# A nanobody against translation initiation factor IF-2

Target, an IF-2 sequence from the Terrabacteria group, possibly a single domain: MGFADLSIADIAAEYHLPVEKVFHLCDRFKIAYKNQHTCLALEDAKAVISEILASKPKNLNDQDS

Starting nanobody (VHH), 124 residues: QVQLVESVGGLVQPGDSLRLSCAASGPNFSILITAWFRQVPGKEREFVSHIDDDGNIGYADSVEGRFTISRDSAKRTVYLQMNTLAPEDTAAYYCAALLVRYDSSGTPRMGYSWGQGTLVTVSS

Here is the predicted structure of the unmutated complex.
């Protein structure tokens, strides 16, 4: 994957998560968004991805959902 | 394109130590987060540790106290020091990184990359 603006949908796809899981993280961190195509600011994307990494200590294979 | 390259793993005995490295290559980027994962064949990949560009560190419970993640001052290489290795630590270890670079307009562009993996075997 190259370098681009990183949207909520991009994060969800990278980690094989439903977009709704990423929306939930944005809500927890008070990050504004309109829809899955909203691109996150650098600090916001870092925070969301850090939480995804921390909250999945046992696996990151294709998930059941 | 950015490439992540893990160091060679190894075959060790229980109680031994091993240090893995993850080096990112390519021009014009900074690393925001580096993480280590591991996977036993036939099982799900599991999180091991991460470090970000502010120095925040996290570990999975199964490795905390035994593994230490660190970052080279040059910011292009991350290390995982694995102490007190046990047979349950046998796995393919992968690094992954969240990267950023700024385009000509000053807009941050992010990317995520995985290494190819390296095998660590702890004999039983």
């Amino acid at each position: 994957m190259g370098f681009a603006d990183l949207s909520i949908a991009d994060i969800a796809a990278e980690y094989h998560l439903p977009v709704e899981k990423v929306f939930h993280l944005c809500d927890r961190f008070k990050i504004a968004y309109k829809n899955q195509h909203t691109c996150l600011a650098l600090e916001d994307a870092k925070a969301v991805i850090s939480e995804i990494l921390a909250s999945k200590p046992k696996n990151l294979n294709d998930q059941d959902s | 394109q950015v490439q992540l390259v893990e160091s060679v793993g190894g075959l060790v005995q229980p109680g031994d130590s091993l240090r893995l490295s993850c080096a990112a290559s390519g021009p014009n980027f900074s690393i925001l987060i580096t993480a280590w994962f591991r996977q036993v064949p036939g099982k799900e990949r599991e999180f091991v540790s991460h470090i970000d560009d502010d120095g925040n560190i996290g570990y999975a419970d199964s490795v905390e106290g035994r593994f230490t993640i660190s970052r080279d001052s040059a910011k292009r290489t991350v290390y995982l020091q694995m102490n007190t290795l046990a047979p349950e630590d046998t796995a393919a270890y992968y690094c992954a990184a969240l990267l950023v670079r700024y385009d000509s307009s000053g807009t941050p562009r992010m990317g995520y990359s995985w290494g190819q993996g390296t095998l660590v075997t702890v004999s039983s």

The site combines a helical face, which includes target L42, K46, I49 and L53, with an N-terminal loop carrying target F3, A4 and D5. Aspartates in the nanobody's CDR2 gather around target K46, while CDR1 and framework residues lie against the helix and target F3. CDR3 spans loop and helix and also reaches target E14 and Y15.

All structures and binding effects described here are computed predictions, and none has been measured. Residues are numbered sequentially along each chain, without an antibody numbering scheme, and belong to the nanobody unless marked as the target's. Each design is built on and compared with the current lead, the best sequence so far.

## The contacts at target A54 and Y15

Design 1 carries G58N. The predicted consequence is roughly preserved binding. G58 in CDR2 has no lasting contact, whereas asparagine rests against target A54 and hydrogen-bonds to its backbone. The bond may only repay the cost of taking the amide out of water. The starting sequence remains the current lead.

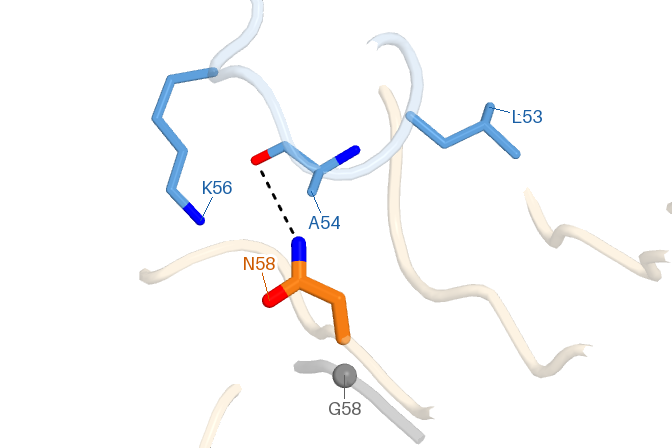
G58N beside target L53, A54 and K56, with the old side chain in gray, the new one in orange and target residues in blue. Dashes in these pictures mark polar contacts in a single prediction; the text goes by what most predictions agree on, which may be fewer bonds.

Design 2, with G58N+Y112F, is expected to bind far more avidly than the current lead. N58 again touches target A54. Y112 in CDR3 lies against target E14 and Y15 and hydrogen-bonds to the latter; phenylalanine gives up that bond, keeps both neighbors and adds target M1, L6, I11 and I49. Since G58N alone changes little, the gain points to Y112F, whose ring probably settles better among nonpolar groups without a hydroxyl. Both mutations are carried forward.

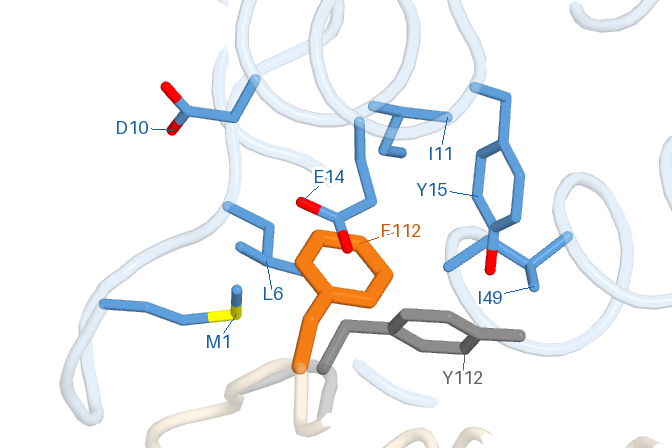
Y112F among target M1, L6, I11, E14, Y15 and I49.

If R109K+F112Y is introduced, as in design 3, binding is predicted to weaken. K109 retains the salt bridge to target D5. The restored tyrosine loses target I11 without recovering its hydrogen bond, and F47 parts from target K56. A hydroxyl in a nonpolar patch is a plausible cause, although the two mutations are not separated here.

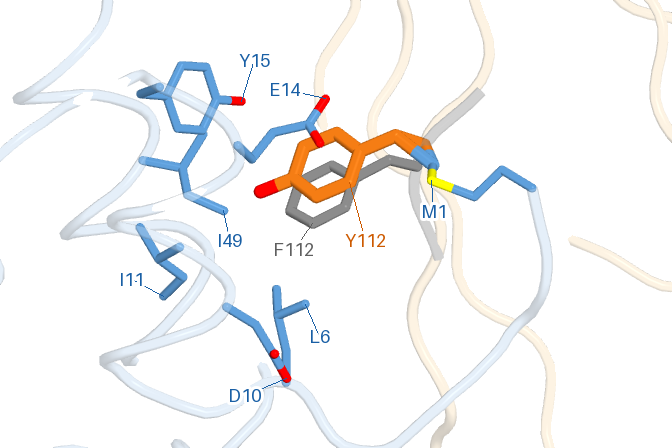
F112Y with target L6, I11, E14, Y15 and I49.

If M110F+F112A is made (design 4), modelled binding is far poorer. No reliable complex emerges, so only the old contacts can guide an explanation. M110 fits against target L6, L42 and A45 and forms a backbone hydrogen bond with target A4. A rigid ring may not fit there, while alanine at 112 removes a broad aromatic surface.

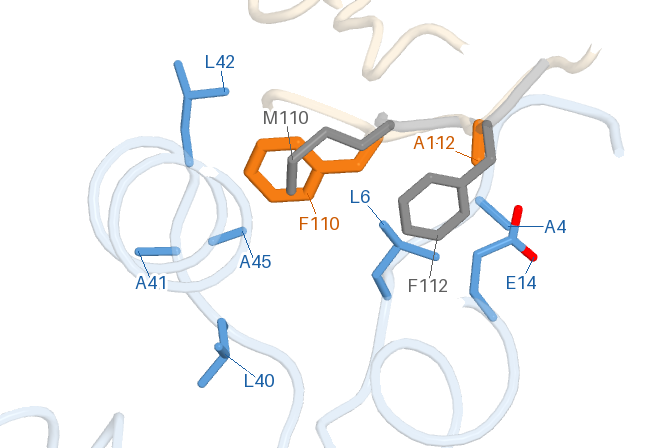
M110F+F112A near target A4, L6, E14, L42 and A45.

## Around target K46 and L42

The D52I form, design 5, is predicted to grip the target much less tightly. D52 lies against target K46, but isoleucine only grazes target S50, and D54 loses its salt bridge to the lysine. New contacts from I33 to target L53 and from D53 to target K46 do not compensate. A hydrophobic branch seems to disrupt the acidic cluster around this positive charge.

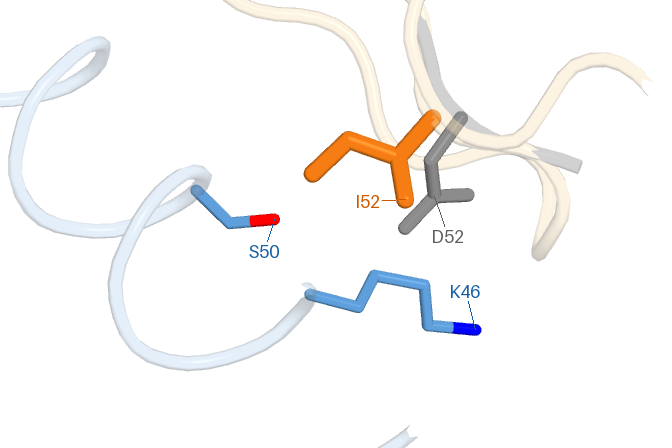
D52I beside target K46 and S50.

Design 6 carries V100M, and the computed consequence is weakened binding. Both side chains touch target L42, but with methionine A35 and F37 lose target L53, and F47 loses target K56. The longer side chain may shift the nanobody enough to loosen contacts farther along the helix.

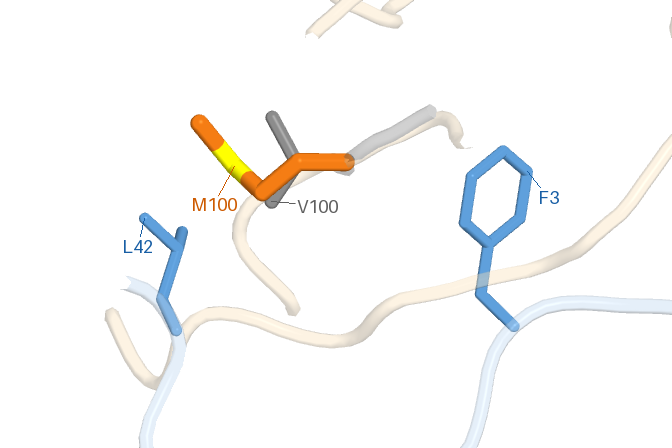
V100M with target F3 and L42.

Design 7, with D53Q+L99I, is expected to bind less avidly than the current lead. Q53 replaces a salt bridge to target K46 with a hydrogen bond and packing, while D52 gains a salt bridge to that lysine. I99 touches target F3 as leucine does. Either the reduced negative charge or the altered branching could account for the loss.

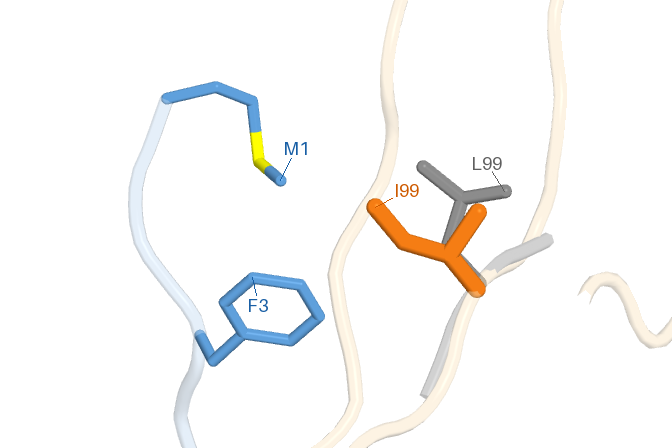
L99I beside target M1 and F3.

## Between target F3 and the helix

If R109F+M110R is introduced (design 8), binding is predicted to weaken sharply, and the model cannot place the nanobody with confidence. Phenylalanine cannot replace the salt bridge from R109 to target D5. Arginine at 110 would bring a charge to the nonpolar surface of target L6, L42 and A45. Either mismatch could be damaging.

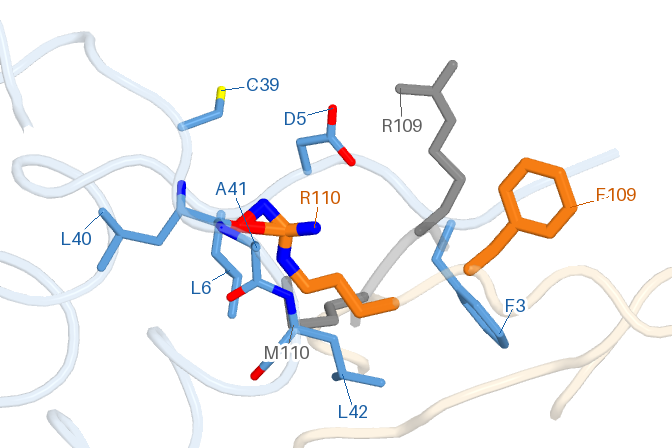
R109F+M110R near target F3, D5, L6 and L42.

If P108L is made (design 9), predicted binding is far poorer. Proline rests on target L42 in the current lead, and the leucine variant has no dependable bound structure. Leucine is also nonpolar, so the loss suggests that proline's compact shape or its restraint of the CDR3 backbone matters.

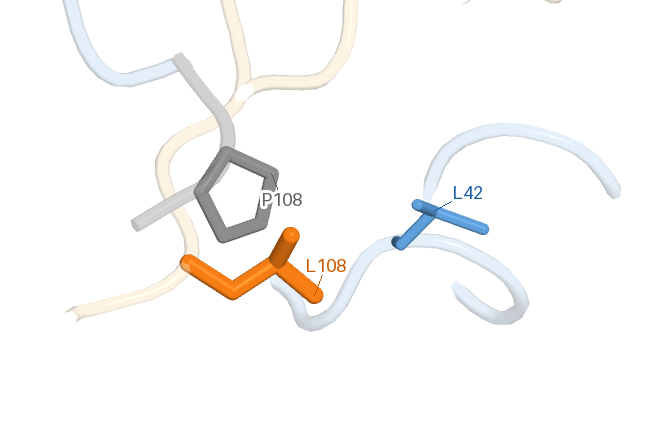
P108L beside target L42.

The M110I+F112T form, design 10, grips the target much less tightly in the prediction. Its placement is uncertain. Isoleucine branches near the backbone and may lack methionine's reach toward target L6 and L42, while small, polar threonine is unlikely to cover the patch around target Y15 and I49.

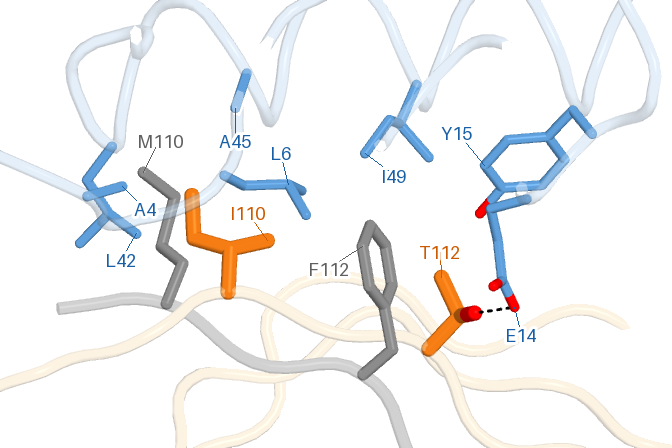
M110I+F112T among target A4, L6, Y15, L42 and I49.

Design 11 carries R101Y+R109Y. The predicted consequence is greatly weakened binding. Both arginines lie against target F3, and neither tyrosine does. Y109 still touches target D5 but cannot form the salt bridge. V2, F29 and L99 lose target F3 as well, which suggests that the target's N-terminal loop is displaced from its seat.

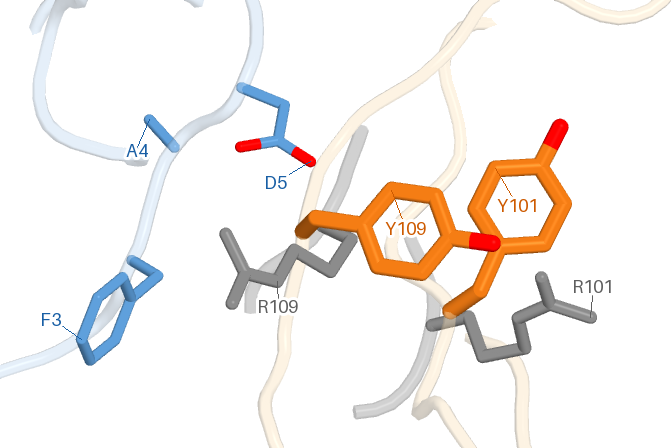
R101Y+R109Y with target F3, A4 and D5.

Design 12, with L32I+R109K, is expected to bind more avidly than the current lead. I32 in CDR1 keeps target L42 and adds target K46, which also gains a salt bridge from D52. K109 reproduces arginine's packing on target F3 and A4 and its salt bridge to target D5. The new contacts suggest a better fit around target K46, but neither mutation is tested alone. Both pass into the new lead.

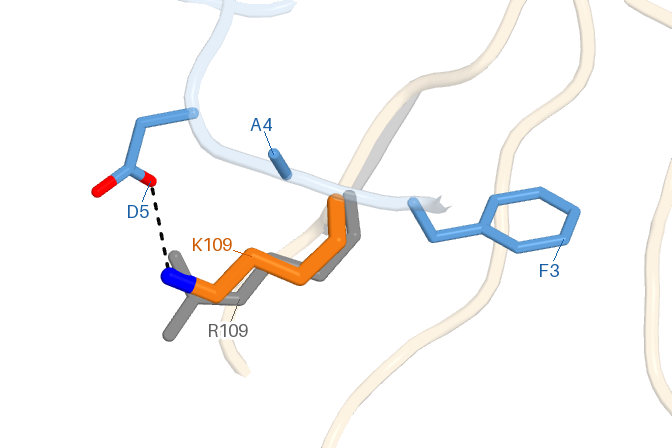
R109K beside target F3, A4 and D5.

If R101F+P108E is introduced (design 13), modelled binding weakens. F101 keeps the contact with target F3, and E108 still touches target L42 while adding a hydrogen bond to its backbone. The contacts do not explain the decline; losing proline's rigidity or arginine's charge may contribute.

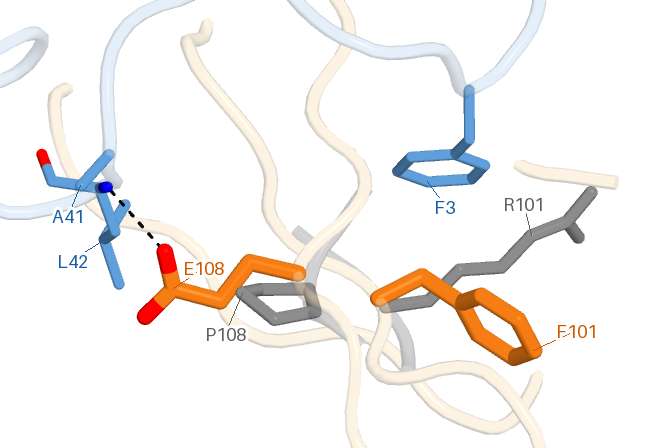
R101F+P108E near target F3, A41 and L42.

If V100I+R101P is made (design 14), binding is expected to be far poorer. No trustworthy arrangement of the two chains is found. Isoleucine adds bulk where valine meets target L42. Proline removes the long side chain that lies against target F3, and may also distort the CDR3 backbone.

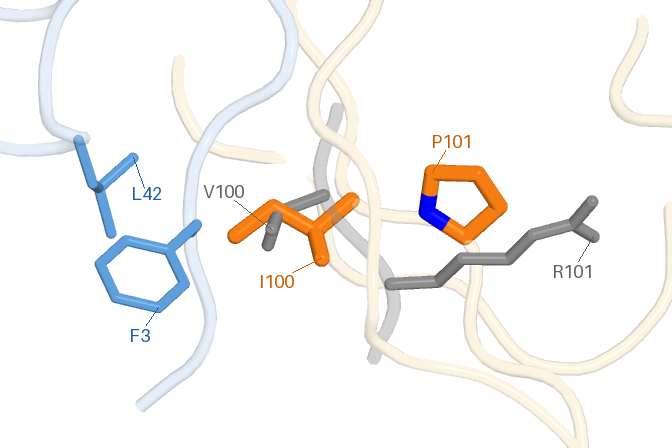
V100I+R101P with target F3 and L42.

## CDR3 across the loop and helical face

The L98Y+F112T form, design 15, is predicted to grip the target much less tightly, and its bound geometry is unresolved. L98 and F112 both touch target I49 in the current lead. Each mutation brings a hydroxyl to this nonpolar area, and threonine also removes the ring at 112. Their shares of the loss cannot be separated.

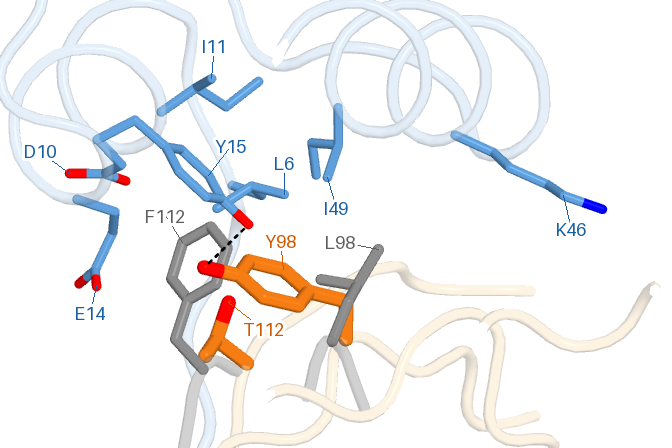
L98Y+F112T among target L6, E14, Y15, K46 and I49.

Design 16 carries R101D+K109R, with weakened binding as the computed consequence. D101 still touches target F3. R109 keeps target F3 and A4 but lacks the salt bridge to target D5. Arginine forms that bridge in earlier leads, so suspicion falls on the new negative charge at 101, which may repel target D5 or compete for the arginine.

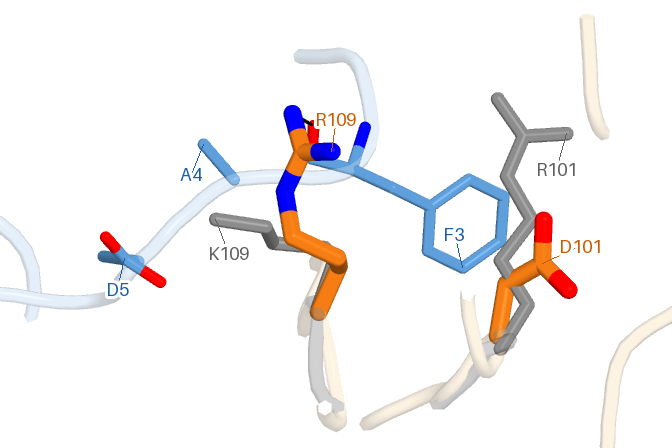
R101D+K109R beside target F3, A4 and D5.

Design 17, with D53L+V100T, is expected to bind far less avidly than the current lead. The model gives no reliable picture of its contacts. Leucine removes a charged partner of target K46, while threonine, though similar to valine in shape, would present a hydroxyl to target L42. Both changes appear to oppose the local chemistry.

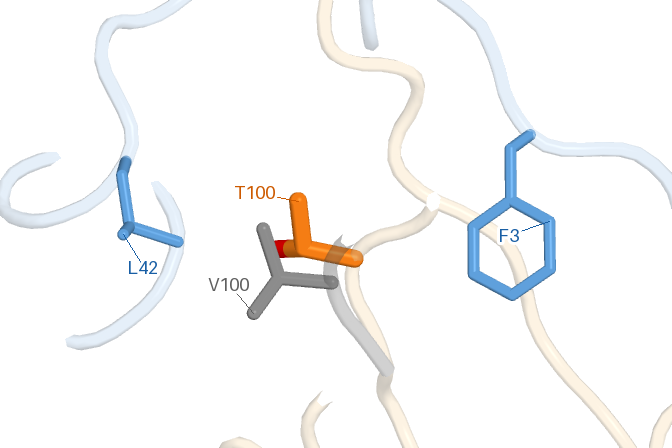
V100T near target F3 and L42, with the variant overlaid on the earlier design's pose.

If M110N is introduced (design 18), binding is predicted to weaken greatly, and no convincing complex forms in the model. This single mutation isolates position 110. Asparagine could in principle keep the backbone hydrogen bond to target A4, so the likelier problem is a short, polar side chain facing target L6, L42 and A45.

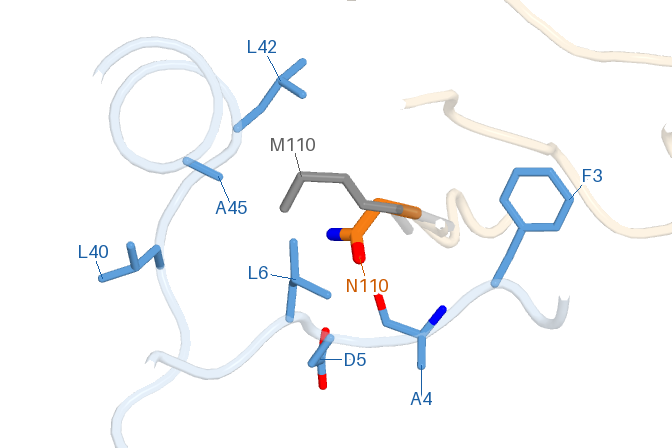
M110N near target A4, L6, L42 and A45, with the variant overlaid on the earlier design's pose.

If L98F is made (design 19), predicted binding is better. Leucine touches only target I49, whereas phenylalanine also reaches target L6, L42, A45 and K46. I32 gives up target L42 and M110 gives up target A45, but the ring now covers both. It appears to fill nonpolar space that leucine leaves open, and the mutation is kept.

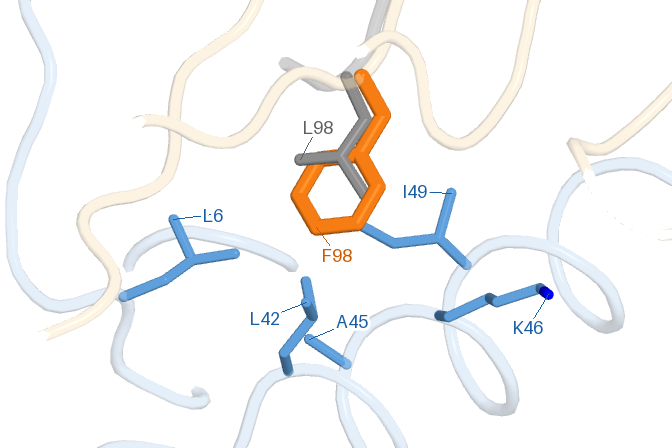
L98F among target L6, L42, A45, K46 and I49.

## The whole interface

The best design overall is design 19, which carries L32I+G58N+L98F+R109K+Y112F. It is predicted to bind far better than the starting nanobody, and its interface is modelled with confidence.

Its sequence: QVQLVESVGGLVQPGDSLRLSCAASGPNFSIIITAWFRQVPGKEREFVSHIDDDGNINYADSVEGRFTISRDSAKRTVYLQMNTLAPEDTAAYYCAAFLVRYDSSGTPKMGFSWGQGTLVTVSS

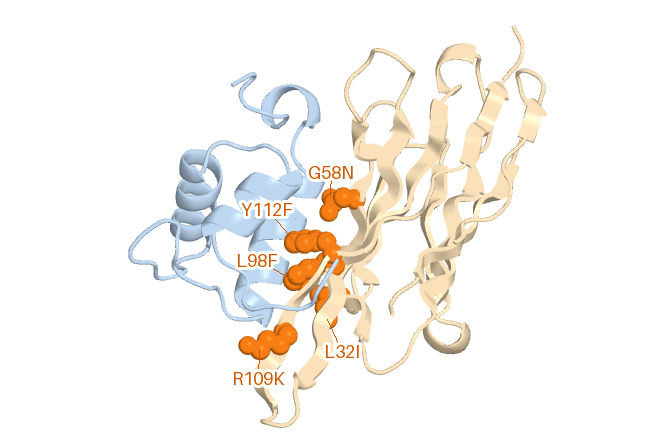
The final complex, with the target in pale blue, the nanobody in pale orange and the side chains that differ from the start as orange spheres.

The predictions favor a hydrophobic center in CDR3: phenylalanines at 98 and 112 against target L6 and I49, and methionine at 110, whose backbone pairs with target A4. Compact V100 and P108 suit the region near target L42, while I33, F37, F47 and H50 cover the helix from target I49 to A54.

Around that center they favor complementary charges, with aspartates at 52, 53 and 54 for target K46 and lysine or arginine at 109 for target D5. Target F3 is best kept enclosed by V2, F29, L99, R101 and K109. I32 is favored in combination with K109, while N58 shows no clear benefit alone.

The predictions argue against a short polar residue at 110, a hydrophobic one in the acidic cluster, a longer side chain at 100 and replacement of P108. Paired mutations also caution against small or hydroxyl-bearing residues at 112 and loss of the positive charges at 101 and 109. An added hydrogen bond does not by itself promise tighter predicted binding; the modelled gains accompany broader nonpolar packing with the salt bridges left intact.